# Mutating a minibinder against a HIT domain-containing protein

An aspartate sits in a loop of the target, a eukaryotic HIT domain-containing protein, offering a negative charge beside a largely nonpolar stretch of surface. The starting design, a helical minibinder of 75 residues, reached it with a tyrosine.

Target sequence: MSGGAVQQSPPGEEVAAQAASLFKDSGSPTIFDKIIAKVIPSKIVYEDDKVLAFRDLNPQAPTHILIIPKHRDGLTQLSKAEERHKEILGELLYASTVVAKKEKLDDGYRIVINDGPQGCQSVYHLHIHLVGGRQMKWPPG

Starting binder sequence: QNEGESPYIEYNLDGLEDYVDDSGRTVEDLKKLLKVAERMLKHPKYKNNKRLRKIYRRAKKKLKRRIREEKRAAQ

The two are predicted to dock like this:
């Protein structure tokens, strides 16, 4: 085995992202739509008329919260953003700061938006990961 | 206790199943799905997932049928 980079066994998140990319544009409801509709239980941290924030079902840190638009409006992923989406993107980013304060992440945190399979996106409904409550490492990934 | 399907796993399997069941899937579409499913089945999280194996087998059967159909159309 040789090459310029060390290759690990693919983690479950990478293969899940590859699977999700096959049906990313289906238009079908996602697991996040079920959470918005309260069909699947979730631990909601923040909610207004445009934004929902809830604890990730598989947390990777002491604080791991997803911040999502309640209306997808074609925002399956960040790279689908158009000019009309500027306001909701601002709302999502601002909501992340409100949630971080509620979670008492005064010592810092990280936000992540994954886009596409190489970004390990596994649900095609735009979402921000807010991750904190431990030392974040550099480089990311 | 199992190492269990999370809601994210169930969501992915729902998506793959719908992909296979779509009547418009071509040979190339099914080959892409099979490649992904094979990678998933190599991972401990998925390797014993009966639903994924069923999806995989259905996709293989459908691929064989589509290949036969293309061969007949080409005469």

All structures and binding changes described here came from computational prediction, with nothing measured at the bench.

The binder's first helix ran from the target loop carrying D56, past target V123, I31 and F23, to the target helix bearing V15, A19 and L22. The binder's second helix also lay against that helix, and the loop following it reached target P11 and G12. Each candidate carried one mutation and was compared with the incumbent, the best design up to that point.

## Candidate 1: M40H

Binder M40, in the second helix, rested against target V15 and A19. Replacing it with histidine was predicted to impair binding severely, and the starting design remained the incumbent.

The candidate could not be placed on the target with confidence, so it had no reliable contacts to inspect. Methionine is flexible and nonpolar, and a rigid, polar ring was probably a poor substitute against these small hydrophobic side chains.

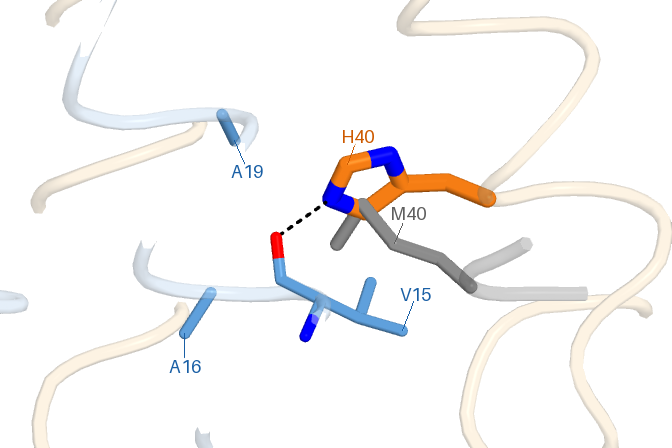
Binder mutation M40H near target V15, A16 and A19, with the old side chain in gray, the new one in orange and target residues in blue. In every panel, a dashed line is a polar contact in that particular model; the description keeps to bonds found in a majority of the models.

## Candidate 2: H43Y

In the loop after the second helix, binder H43 touched target P11 and G12 and hydrogen-bonded to the G12 backbone. Tyrosine here was predicted to improve binding, and this candidate became the incumbent.

Y43 gave up the hydrogen bond and lay against target G12 and V15. Binder K45 now met G12 and formed a salt bridge with target E13, while binder L16 gained target F23 and binder Y46 drew back from V15. Glycine leaves the backbone exposed, so a larger aromatic ring may have covered this patch better, although the new salt bridge could also have contributed.

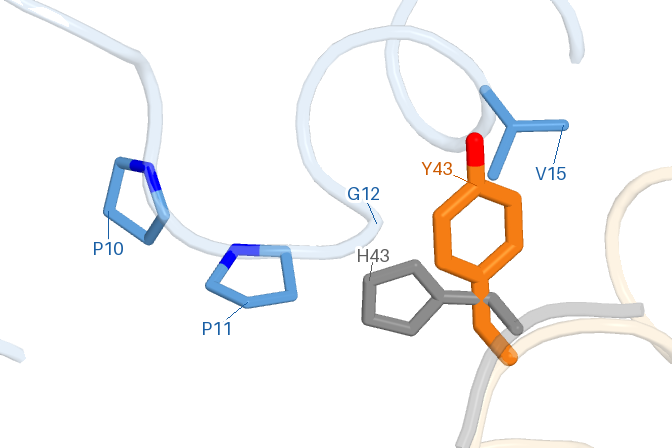
Binder mutation H43Y with target P10, P11, G12 and V15.

## Candidate 3: Y19F

Binder Y19, in the first helix, leaned on target L22. Phenylalanine, which lacks only the hydroxyl, left predicted binding essentially unchanged and was not kept.

F19 still met L22. Elsewhere, binder V36 picked up target Q18 and binder L16 lost target F23. The ring appeared to supply what the leucine needed without help from the hydroxyl.

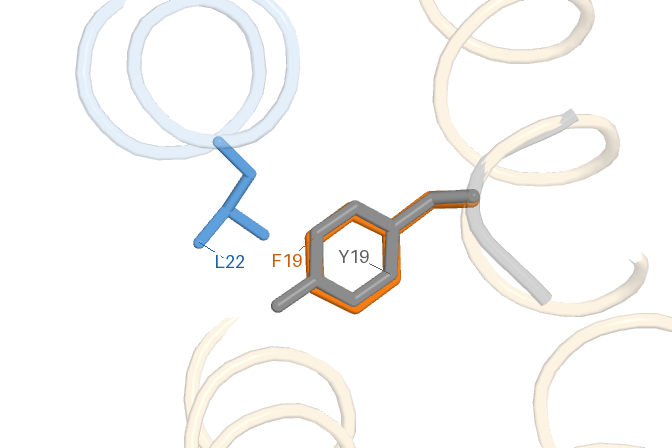
Binder mutation Y19F beside target L22.

## Candidate 4: Y8F

Binder Y8, in the first helix, nestled among target I31, D56, L57, N58 and V123 and hydrogen-bonded to D56. The change to phenylalanine was predicted to impair binding, so the incumbent stood.

F8 retained only I31 and V123. A tyrosine hydroxyl can donate a hydrogen bond to a carboxylate, and here that bond probably also held the ring against the target loop. The same substitution could thus be harmless at one position and costly at another.

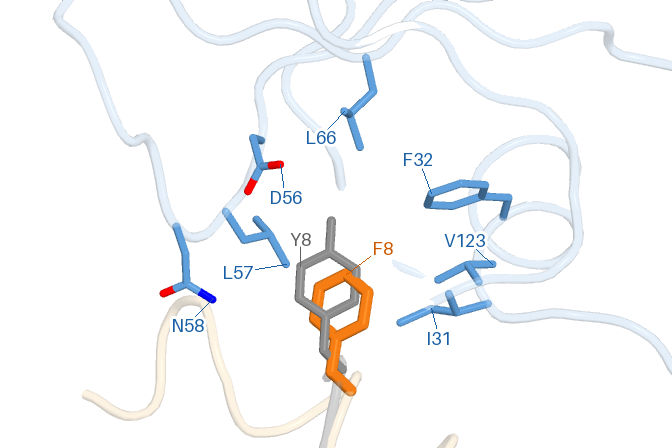
Binder mutation Y8F among target I31, F32, D56, L57, N58, L66 and V123.

## Candidate 5: Y46H

Binder loop residue Y46 only grazed target G12, V15 and A16. With histidine in its place, the prediction was for greatly impaired binding, and the mutation was dropped.

H46 had no lasting contact with the target. Binder M40 lost target A19, and binder K45 lost both target G12 and its salt bridge to E13. The slight contacts of Y46 could hardly explain so large an effect; the tyrosine may instead have braced the loop and positioned its neighbors.

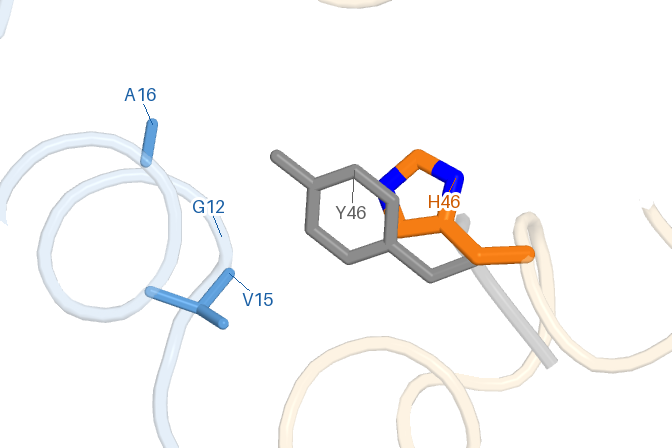
Binder mutation Y46H near target G12, V15 and A16.

## Candidate 6: L16I

In the first helix, binder L16 bridged target A19 and F23. Its isomer isoleucine was predicted to impair binding, and leucine stayed.

I16 reached F23 but no longer A19. Isoleucine branches closer to the backbone than leucine does, which likely put its bulk in the wrong place to span both. Equal size and similar hydrophobicity did not guarantee an equal fit.

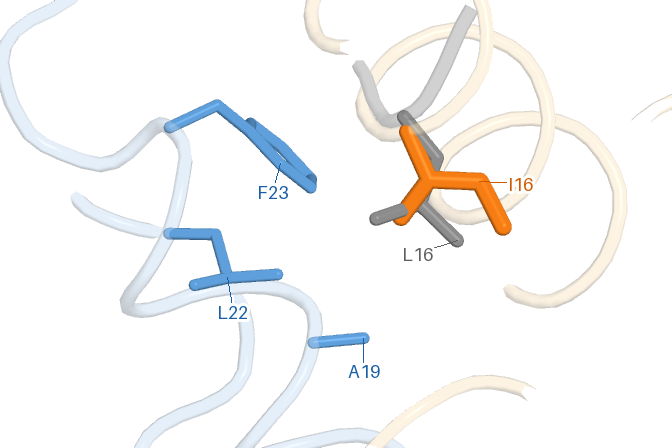
Binder mutation L16I with target A19, L22 and F23.

## Candidate 7: Y19H

This candidate put histidine in place of binder Y19, the ring lying on target L22. Predicted binding was heavily impaired, and the incumbent held.

H19 still touched L22 and even hydrogen-bonded to its backbone, while binder V36 gained target Q18 and binder L16 lost target F23. Those last shifts had also accompanied the neutral Y19F, so the contacts did not explain the drop. Plausibly, the smaller and more polar ring covered the leucine less well than either tyrosine or phenylalanine.

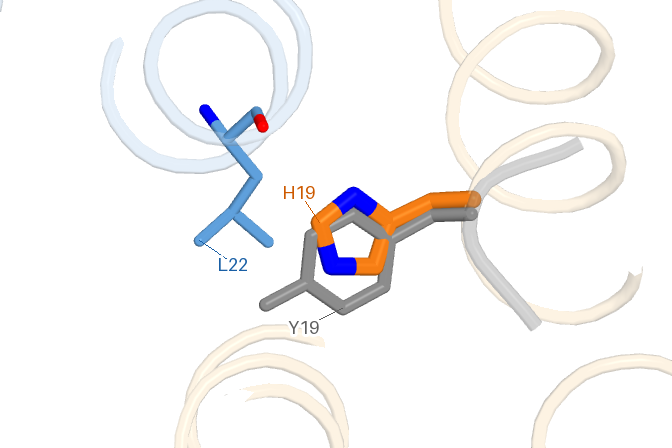
Binder mutation Y19H next to target L22.

## Candidate 8: N12D

Binder N12, in the first helix, brushed target A16, A19, A20 and F23. Aspartate was predicted to impair binding and was not carried forward.

D12 skimmed only A16 and F23, and binder L16 lost target A19. Binder P7 gained target I31 and binder D14 formed a salt bridge with target K34, but these did not compensate. A carboxylate is costly to strip of water, and the alanines and phenylalanine facing it probably offered little in return.

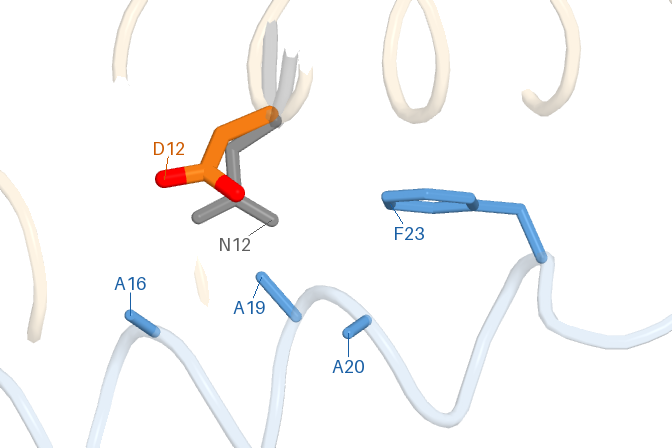
Binder mutation N12D facing target A16, A19, A20 and F23.

## Candidate 9: M40E

Glutamate replaced binder M40, which covered target V15 and A19. The result was a large predicted impairment of binding, and methionine was retained.

As with histidine, no trustworthy bound arrangement emerged. Glutamate is unbranched and of similar length to methionine, but ends in a charge. Taken together, the two substitutions suggested that this patch needed a nonpolar partner.

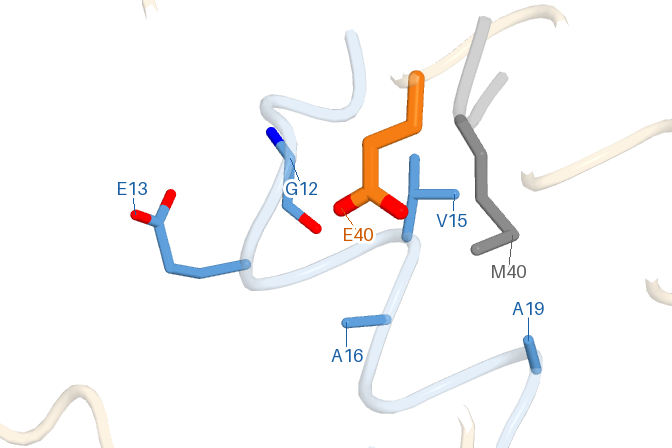
Binder mutation M40E near target G12, E13, V15, A16 and A19.

## Candidate 10: V36I

Binder V36, in the second helix, sat against target A19 and L22. Lengthening it to isoleucine was predicted to improve binding, making the design with H43Y and V36I the new incumbent.

I36 kept those contacts and extended to target Q18. Along the same binder helix, K32 came against target L22 and R39 against target V15. The extra carbon likely filled spare room between the helices while preserving valine's branching and nonpolar character.

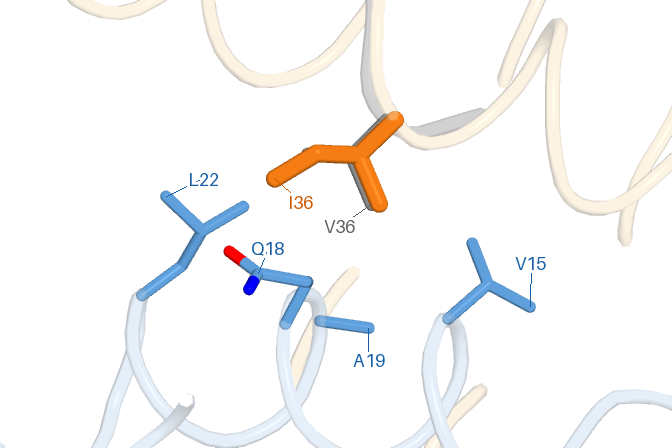
Binder mutation V36I with target V15, Q18, A19 and L22.

## Candidate 11: Y8F

Y8F was tried on the new incumbent, where binder Y8 still touched target I31, D56, L57, N58 and V123 and hydrogen-bonded to D56. This time it was predicted to impair binding sharply, and it was again discarded.

F8 held only I31 and L57. Binder P7 lost target L57, and distant binder K45 lost a hydrogen bond that it had been making to the target P11 backbone. The cost in both backgrounds supported the idea that the bond to D56 helped seat the binder.

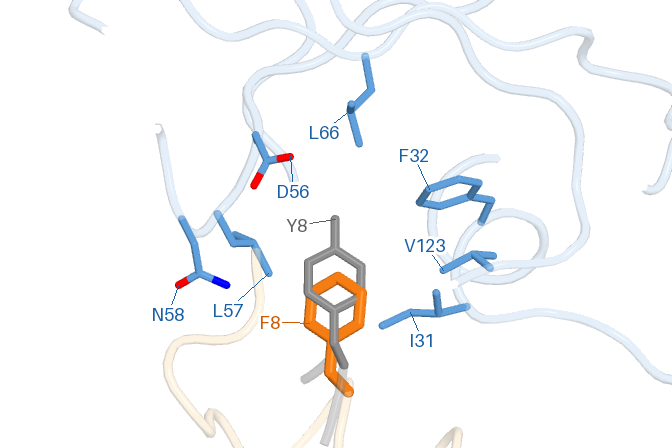
Binder mutation Y8F with target I31, F32, D56, L57, N58, L66 and V123.

## Candidate 12: Y19F

With I36 now in place, binder Y19, still resting on target L22, was again changed to phenylalanine. The prediction showed no appreciable difference in binding, so tyrosine remained.

F19 preserved the L22 contact, and binder N12 gained a hydrogen bond to the target A16 backbone. That bond brought no evident net benefit, and the hydroxyl once more seemed dispensable.

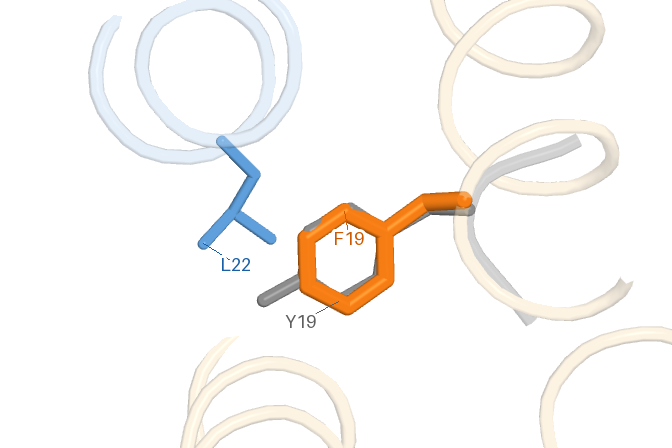
Binder mutation Y19F alongside target L22.

## Candidate 13: N12I

Binder N12, still only loosely touching target A16, A19, A20 and F23, was changed to isoleucine. Binding was predicted to improve, and N12I joined H43Y and V36I in the incumbent.

I12 settled onto target A20. Binder P7 gained target I31, while binder K45 gave up its hydrogen bond to the target P11 backbone. The P7 contact had also appeared with N12D, so it was unlikely to be the whole explanation. The order of isoleucine, then asparagine, then aspartate suggested that this surface preferred hydrocarbon to polar or charged groups.

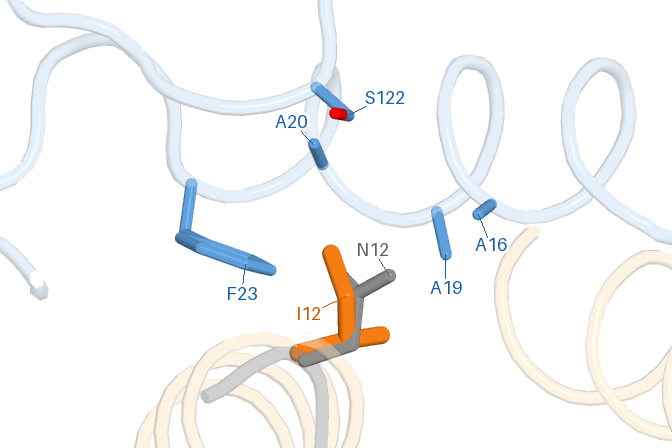
Binder mutation N12I with target A16, A19, A20, F23 and S122.

## Candidate 14: Q1S

Binder Q1, at the amino terminus, had no persistent contact with the target. Serine made no real difference to predicted binding and was not adopted.

S1 likewise stayed clear of the target. Exchanging one polar residue for another at a free chain end presumably gave the interface nothing to respond to.

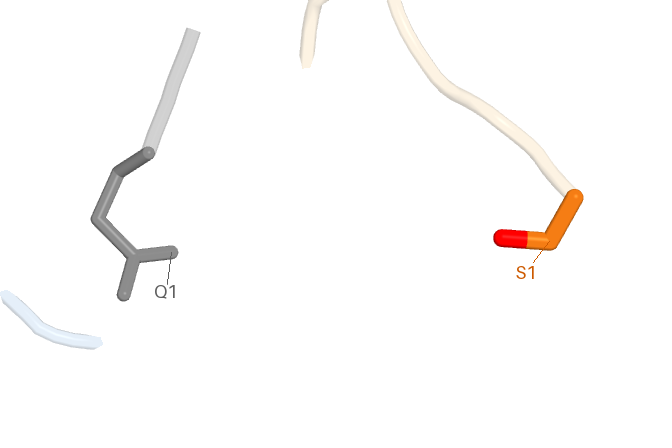
Binder mutation Q1S, with the old binder superimposed on the new pose and no target residue near enough to draw.

## Candidate 15: Y19F

Binder Y19 continued to lie on target L22 in the incumbent carrying I12, and phenylalanine was substituted there too. Predicted binding held about level, leaving the incumbent in place.

F19 made the same contact, with no shifts elsewhere. Agreement across three backgrounds strengthened the inference that the two rings were interchangeable here.

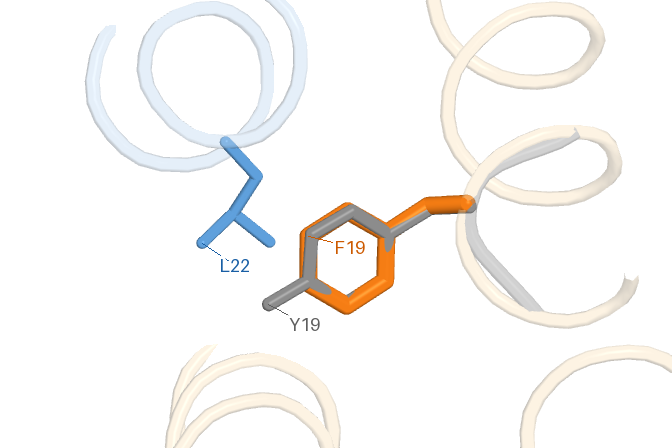
Binder mutation Y19F against target L22.

## Candidate 16: R39K

Binder R39, in the second helix, lay against target V15. Lysine was predicted to leave binding much as it was, and arginine stayed.

K39 made only glancing contact with target V15 and Q18. Since loosening the contact had no clear cost, it was probably peripheral, and either long, positively charged side chain could serve.

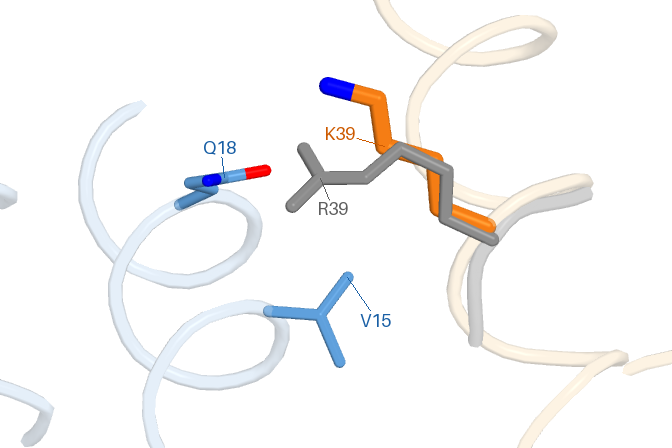
Binder mutation R39K near target V15 and Q18.

## Candidate 17: K71G

Binder K71, in the third helix, did not engage the target in any steady way. The change to glycine was neutral for predicted binding and was not kept.

G71 made no steady contact either. Glycine tends to destabilize helices, but near the chain's end and away from the interface, any such effect apparently mattered little to the modelled complex.

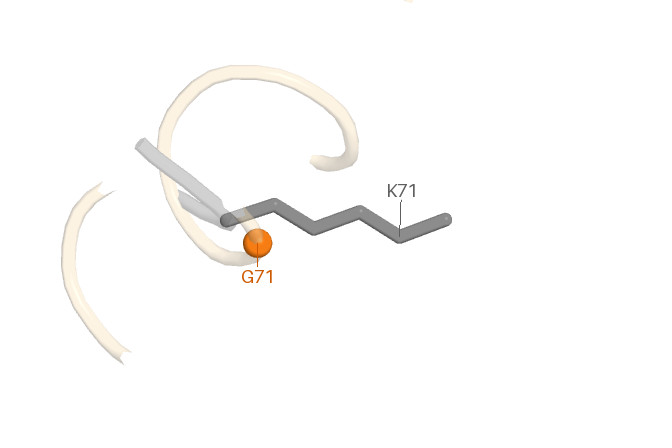
Binder mutation K71G, with no target residue close enough to be shown.

## Candidate 18: Y19K

Lysine replaced binder Y19 and its ring on target L22. This was predicted to impair binding, and the incumbent was unchanged.

K19 left L22 and touched target F23 instead. A slender, charged chain probably could not replace a broad nonpolar face, consistent with phenylalanine being tolerated and histidine faring badly.

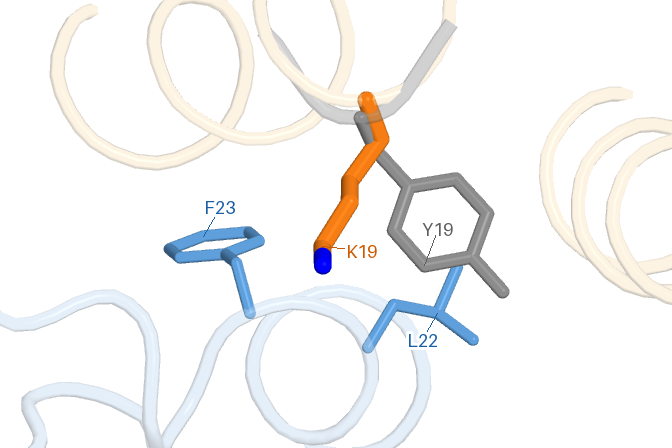
Binder mutation Y19K with target L22 and F23.

## The final design

The best design overall was candidate 13, which combined N12I, V36I and H43Y. It was predicted to bind far better than the starting design, and its interface was modelled with confidence.

Final binder sequence: QNEGESPYIEYILDGLEDYVDDSGRTVEDLKKLLKIAERMLKYPKYKNNKRLRKIYRRAKKKLKRRIREEKRAAQ

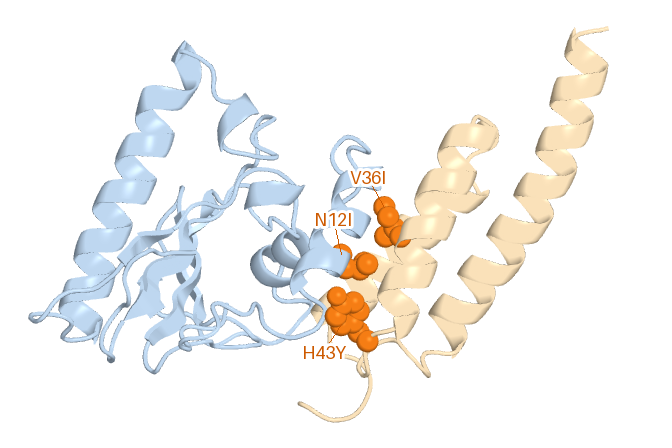
The whole final complex, with the target in pale blue, the binder in pale orange and the side chains that differ from the start as orange spheres.

## What this target wants from a binder

The predictions favored broad nonpolar coverage with a well-placed polar anchor. That anchor was tyrosine at binder position 8, hydrogen-bonded to target D56. Beside it, binder P7 met target I31 and L57, and binder Y11 met target F23, T30, I31 and V123, though neither was mutated.

Along the target helix, the predictions favored hydrophobic side chains of particular shapes: isoleucine at binder position 12 for target A20, leucine at 16 for A19, tyrosine or phenylalanine at 19 for L22, isoleucine at 36 for Q18, A19 and L22, and methionine at 40 for V15 and A19. Binder K32 and L33, both untested, added cover on target L22.

In the binder loop, the preference was for tyrosine at 43, over target P11, G12 and V15, and at 46, despite little direct contact there. Between them, binder K45 paired with target E13. Binder positions 1, 39 and 71 tolerated the one change tried at each.

The predictions argued against removing the hydroxyl at binder position 8, moving the branch at 16, or putting histidine at 46. They also disfavored the charged or polar replacements tried at 12, 19 and 40, even when a new hydrogen bond or salt bridge came with them.